Biochemist: The target is a TetR family transcriptional regulator from Thermoanaerobacteraceae.

Target sequence: MNKTKEKIFNAAIEVFSKKGFYKATMDEIAEKAAVAKGTLYYHFKSKDDILDFLITEGLSLLKNEILEKISAFGNAIEKLREVIVIQSNFLFKYRDFVIILLSQLWGKEDRQNYFRENLYEYLRIIEDIIDEGIREKLIVECDKKIISSAFFGIISSILIFQFRNGEKFDPEYIADNIIKYTFNGIHYGK

Starting minibinder: MEKTKDQQIADKLYKVYEQFRKNGAKLTPELYRAGASFYLNLEYPDDEDLRKRTLEALDEKKQ

Predicted structure:
């Protein structure tokens, strides 16, 4: 992501988070990003194009951080724990925007398909780690597509409940509990 | 008698839920339902009736 698109990314997240998607304007995003309106329109034709960009780049940032960080861990369970930590931090950092994004998926089939395709790319990373765990005899044979999807949904639901209830955010504690109560359920010998 | 598609999918989802619960997971039925709903929205985005019936079938599988 180049420097100009990074400015637009950060500005758009802030504007959408504060005003919601409907009330946010291209002018406000350009102003917040400290870029000329012409520069913004060169990259993006509309707020919808910017939202699509946020989906793609947001999931790409999450995916790239995971791929970078998990290389330091020796087994699949440790890798899954790190995925939970990274995903939890990511969802917390962008929590206000994620709520807005979810509200914009309803009733927009093209947007839902776009989000879904990008999410599948992310979920494949989790599937690959699960495959590794199965090969290592750390994870029992399982439907990895269901597990990866449920894993993402469970983490997201826990965080949304905590955000709404004002609970302390502790991604290490969250990861420990999710591993204990989900992946221990698919552990060999447990 | 042949199981309907919603019952077949609910069986797969229930096996995953049962495995979590068997090992002492604190996963509530409501929280797992949210995870199952994410899966169903990903795999069957255009069939709201199927998703709804599958979640209902999953809810009924609790003993």
């Amino acid at each position: 992501m180049n420097k100009t698109k990074e400015k637009i990314f950060n500005a758009a997240i802030e504007v959408f988070s504060k005003k919601g998607f409907y009330k946010a304007t291209m002018d406000e995003i350009a102003e917040k990003a400290a870029v000329a309106k012409g520069t913004l329109y060169y990259h993006f034709k509309s707020k919808d194009d910017i939202l699509d960009f946020l989906i793609t780049e947001g999931l790409s940032l999450l995916k790239n951080e995971i791929l970078e960080k998990i290389s330091a861990f020796g087994n699949a369970i440790e890798k899954l724990r790190e995925v939970i930590v990274i995903q939890s931090n990511f969802l917390f950092k962008y929590r206000d925007f994620v709520i807005i994004l979810l509200s914009q998926l309803w009733g927009k089939e093209d947007r839902q398909n776009y989000f879904r395709e990008n999410l599948y790319e992310y979920l494949r990373i989790i599937e690959d780690i699960i495959d590794e765990g199965i090969r290592e005899k750390l994870i029992v044979e399982c439907d990895k597509k269901i597990i990866s999807s449920a894993f993402f949904g469970i983490i997201s639901s826990i965080l949304i409940f905590q955000f709404r209830n004002g609970e302390k955010f502790d991604p290490e504690y969250i990861a420990d509990n999710i591993i204990k109560y989900t992946f221990n359920g698919i552990h060999y010998g447990k | 008698m042949e199981k309907t598609k919603d019952q077949q999918i609910a069986d797969k989802l229930y096996k995953v839920y049962e495995q979590f619960r068997k090992n002492g997971a604190k996963l509530t039925p409501e929280l797992y339902r949210a995870g199952a709903s994410f899966y169903l929205n990903l795999e069957y985005p255009d069939d709201e009736d199927l998703r709804k019936r599958t979640l209902e079938a999953l809810d009924e599988k609790k003993q």

Every structure and binding outcome here is a computational prediction, not a measurement. What does the binder substitution F20I do in the first trial?

Structural biologist: Predicted affinity is much higher. The starting binder cannot be placed reliably, whereas I20, in its first helix, nestles against the target's I147, F151 and G185. A compact, branched side chain probably fits this hydrophobic patch better than a ring. This becomes the working design.

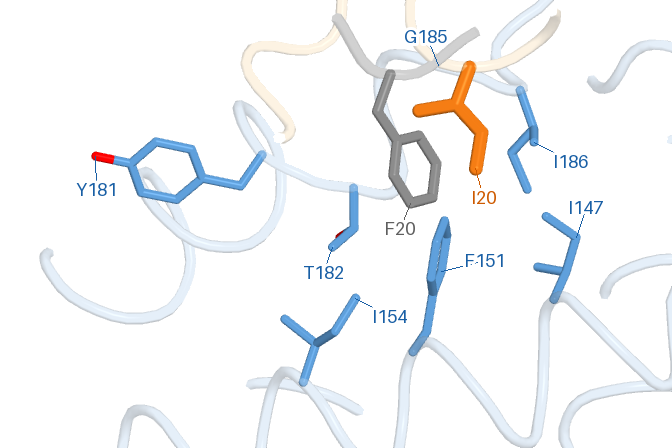
F20I beside target I147, F151 and G185, with the old side chain gray, the new one orange and target residues blue. Each close-up shows one of several predicted models, with close polar atoms joined by dashes; the description keeps to bonds found in a majority of the models.

Biochemist: What about N23E+L42E?

Structural biologist: The pair is far inferior by the score and is dropped. Binder N23 hydrogen-bonds to the backbone of target G185, while L42, in the second helix, lies against target R116, L119 and Y120. With the glutamates, no dependable binding mode emerges. Burying charge may be costly at either site.

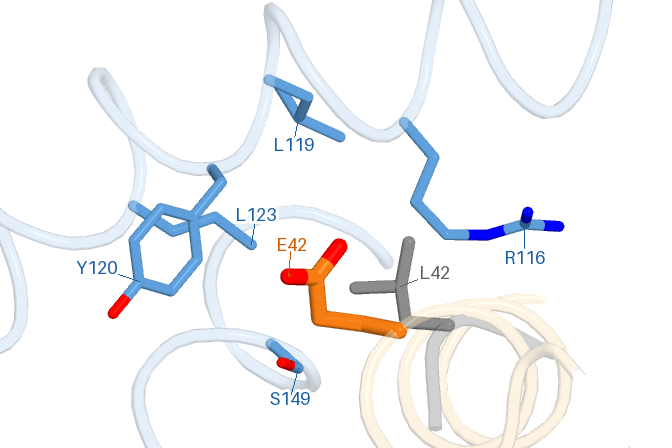
L42E with target R116, L119 and Y120.

Biochemist: How does K12R+A25S fare?

Structural biologist: It is predicted to strengthen binding. In the first helix, R12 keeps lysine's contact with target I146 and adds a salt bridge to D143. In the binder's loop, A25 only grazes the target, but serine's hydroxyl hydrogen-bonds to the backbone of K180 and Y181. Binder L27 loses a backbone hydrogen bond with Y181. Either substitution could supply the gain, and both join the working design.

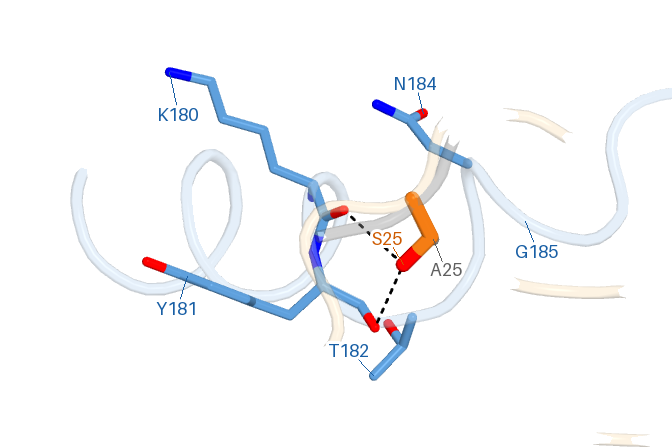
A25S near target K180 and Y181.

Biochemist: And L13K, in the first helix?

Structural biologist: Predicted affinity is much lower, so L13 stays. Leucine rests against target I146, and with lysine the binder's placement becomes uncertain. A charged group is presumably a poor partner for that hydrocarbon side chain.

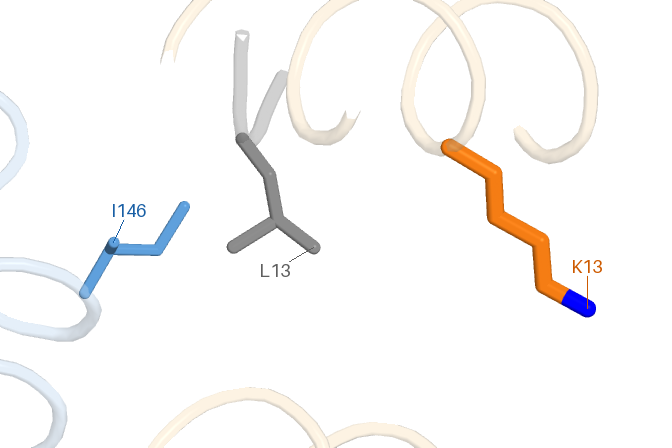
L13K laid onto the earlier design's pose, beside target I146.

Biochemist: What happens with G35F, in the second helix?

Structural biologist: By the score it is far inferior, and glycine remains. G35 hardly reaches target A150 and I154, whereas phenylalanine contacts I146, S149 and A150. Binder N23 and S25 gain contacts too, but I20 loses its hold on target I147, F151 and G185. The ring seems to act as a wedge, shifting the first helix off its patch.

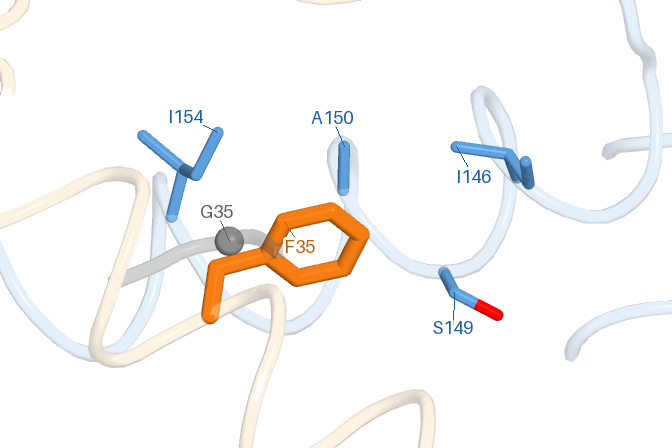
G35F among target I146, S149, A150 and I154.

Biochemist: How about Y32F+L42F, in the same helix?

Structural biologist: They are predicted to weaken binding greatly and are not kept. Binder position 32 is marginal with either ring. F42 reaches target L123 as well as leucine's partners, but its backbone no longer hydrogen-bonds to R116 and Y120. Hydrogen bonds from binder E43 to target Y120 and binder K26 to target K180 also disappear. Extra bulk at 42 may disturb the fit, though Y32F could contribute.

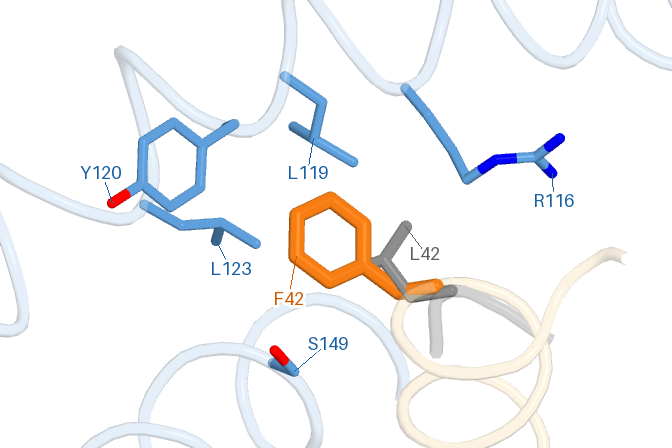
L42F with target R116, L119, Y120 and L123.

Biochemist: What does V16A give?

Structural biologist: Much lower predicted affinity, so valine stays. From the first helix, V16 fits against target I146 and I147, which alanine only brushes. Trimming the side chain likely leaves that hydrophobic surface poorly covered.

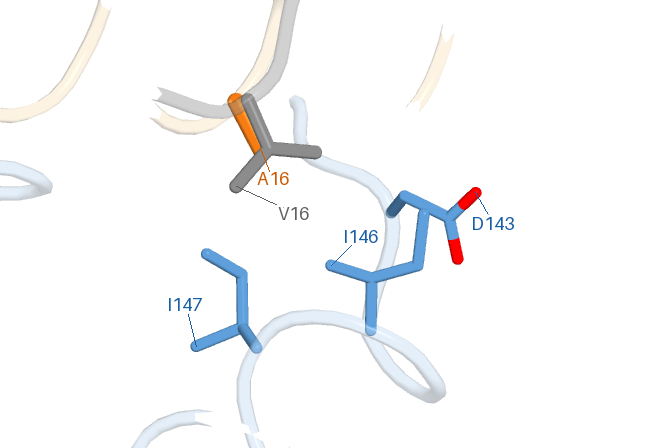
V16A near target D143, I146 and I147.

Biochemist: And Q19H, a turn further along?

Structural biologist: It is far inferior by the score and is set aside. Q19 hydrogen-bonds to the backbone of E141 in a target loop, while histidine leans on V140 instead. Binder I20 also loses touch with target I147. Glutamine's flexible amide may reach the backbone in a way the ring cannot.

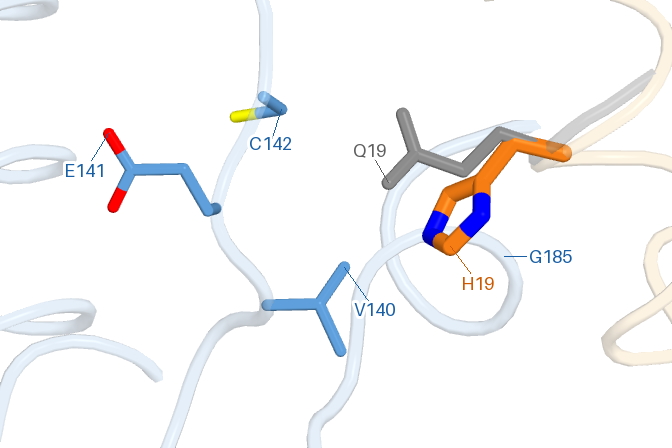
Q19H beside target V140, E141 and C142.

Biochemist: What comes of V16R?

Structural biologist: Binding is predicted to weaken sharply, and V16 is retained. Valine's fit against target I146 and I147 gives way to a complex too uncertain to interpret. Together with the alanine result, this suggests a site suited to a medium-sized nonpolar side chain.

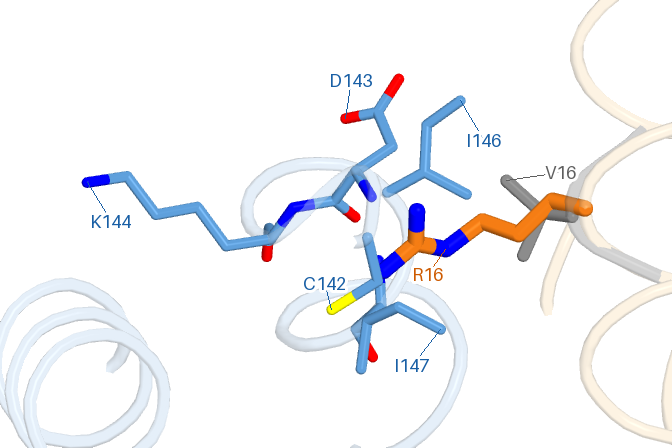
V16R laid onto the earlier design's pose, near target D143, I146 and I147.

Biochemist: How does R12Y compare with the working design?

Structural biologist: Its predicted affinity is far lower, so it is discarded. Arginine pairs with target D143 and lies along I146, while the tyrosine variant finds no reliable placement. Losing the positive charge is a plausible cause.

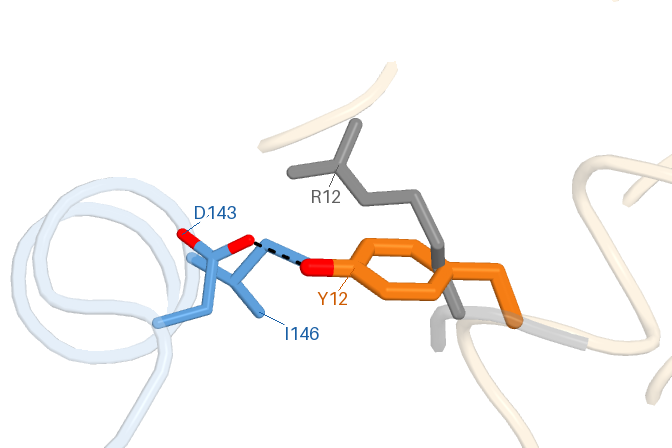
R12Y with target D143 and I146.

Biochemist: What about I20T+N23S?

Structural biologist: That combination is far inferior by the score, and neither carries forward. T20 touches target T182 in place of I147, F151 and G185. S23 preserves the hydrogen bond to target G185 and meets N184, but lacks asparagine's contacts with K190. Binder K26 and F38 also lose their hydrogen bond to target K180 and contact with S149, respectively. Threonine may be too small and polar for the patch, but this trial does not isolate it.

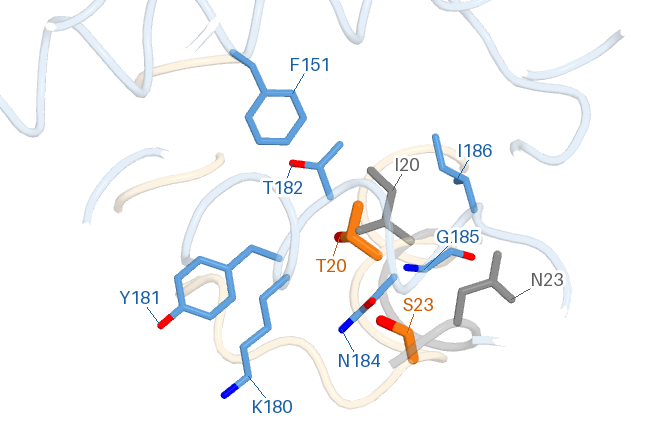
I20T+N23S near target F151, T182, N184 and G185.

Biochemist: And R12V?

Structural biologist: It is predicted to weaken binding greatly, so arginine remains. Valine cannot form the salt bridge with target D143 and scarcely reaches I146. Like the tyrosine result, this points to a need for length and positive charge.

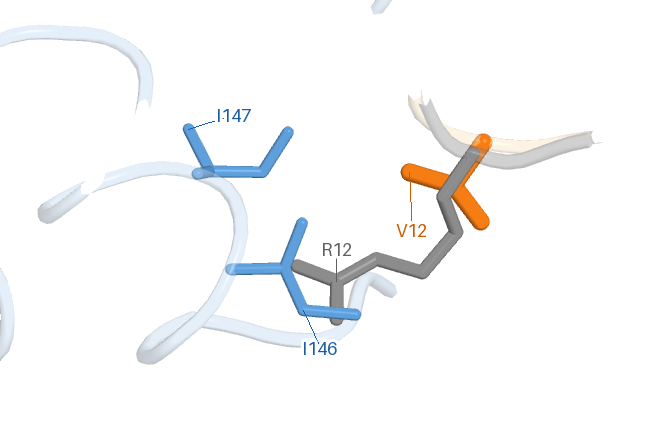
R12V beside target I146 and I147, with the old binder laid onto the new pose.

Biochemist: What does L27I do in the binder's loop?

Structural biologist: Predicted affinity is higher, and I27 enters the working design. Both isomers only skim target I154 and Y181. Meanwhile, binder I20 loses contact with target I147, and binder F38 with target S149. The contacts do not explain the gain, though those particular ones appear dispensable.

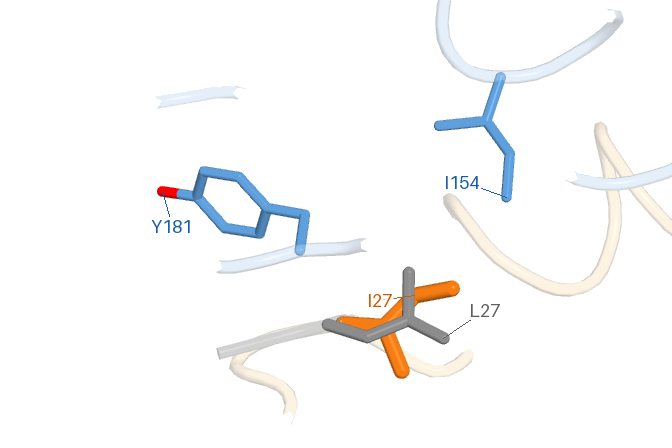
L27I near target I154 and Y181.

Biochemist: How does E43Q fare, in the second helix?

Structural biologist: Predicted affinity is essentially unchanged, and the working design keeps E43. Acid and amide both hydrogen-bond to target Y120, so the charge seems unimportant here.

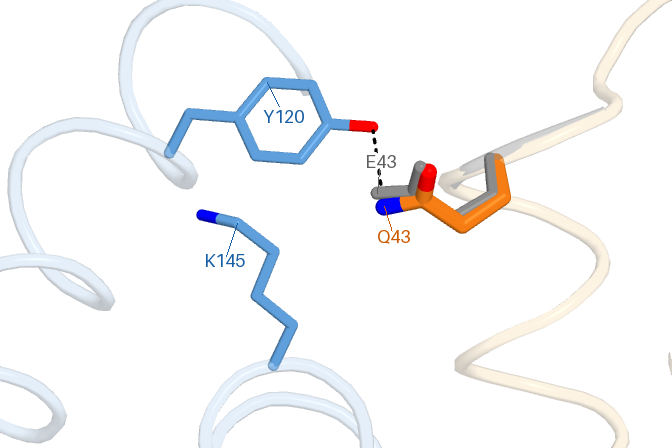
E43Q with target Y120 and K145.

Biochemist: What happens with I27F+L42E?

Structural biologist: The pair is far inferior by the score and is rejected. Beforehand, I27 lightly contacts target I154 and Y181, and L42 sits against target R116 and L119. Afterward, the binder has no trustworthy position. Both trials containing L42E end this way, which suggests that charge suits the site poorly despite nearby R116, but neither tests it alone.

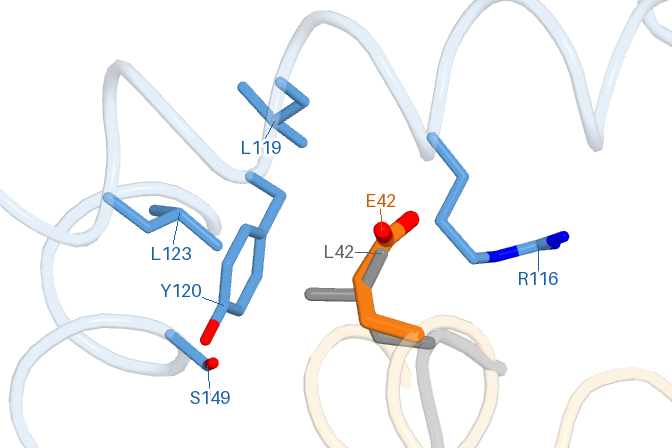
L42E among target R116, L119, Y120 and L123.

Biochemist: Which design comes out best overall?

Structural biologist: The one carrying K12R+F20I+A25S+L27I. Its predicted affinity is far higher than that of the starting design, and its interface is modelled with confidence.

Its sequence: MEKTKDQQIADRLYKVYEQIRKNGSKITPELYRAGASFYLNLEYPDDEDLRKRTLEALDEKKQ

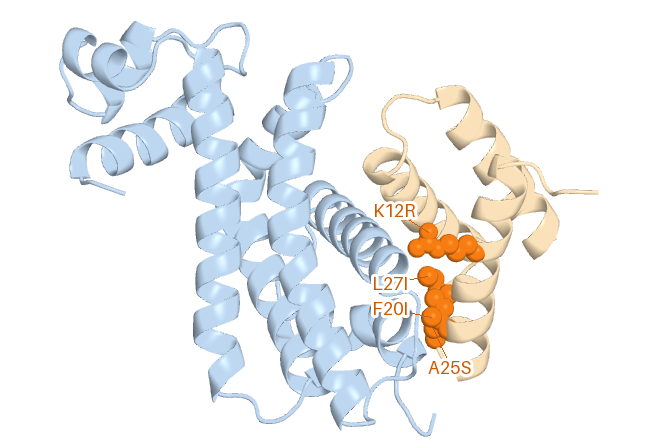
The whole final complex, with the target pale blue, the binder pale orange and the side chains of K12R+F20I+A25S+L27I as orange spheres.

Biochemist: So what does this target want from a binder?

Structural biologist: The predictions favor medium-sized aliphatic side chains along the binder's first helix: L13 and V16 over the target's I146 and I147 patch, and I20 against target F151 and G185. Around them they favor well-matched polar groups, with R12 pairing with target D143, and Q19, N23 and S25 hydrogen-bonding to the target's backbone. In the binder's loop, K26 makes a backbone hydrogen bond with target K180, and isoleucine is preferred to leucine at 27.

The second helix supplies more modelled packing: L31 against target I154, I158 and Y181, F38 against target L119, F152 and G153, and Y39 against target K145, I146 and S149, though no trial varies these. Binder L42 meets target R116 and L119, while position 43 accepts an acid or an amide facing target Y120.

The predictions disfavor positive charge at binder positions 13 and 16, alanine at 16, rings at 19, 20 and 35, and tyrosine or valine at 12. On evidence from paired substitutions only, they also disfavor threonine at 20 and glutamate or phenylalanine at 42. Overall, they favor a snug hydrophobic fit edged with hydrogen bonds over bulk that adds contacts at the expense of others.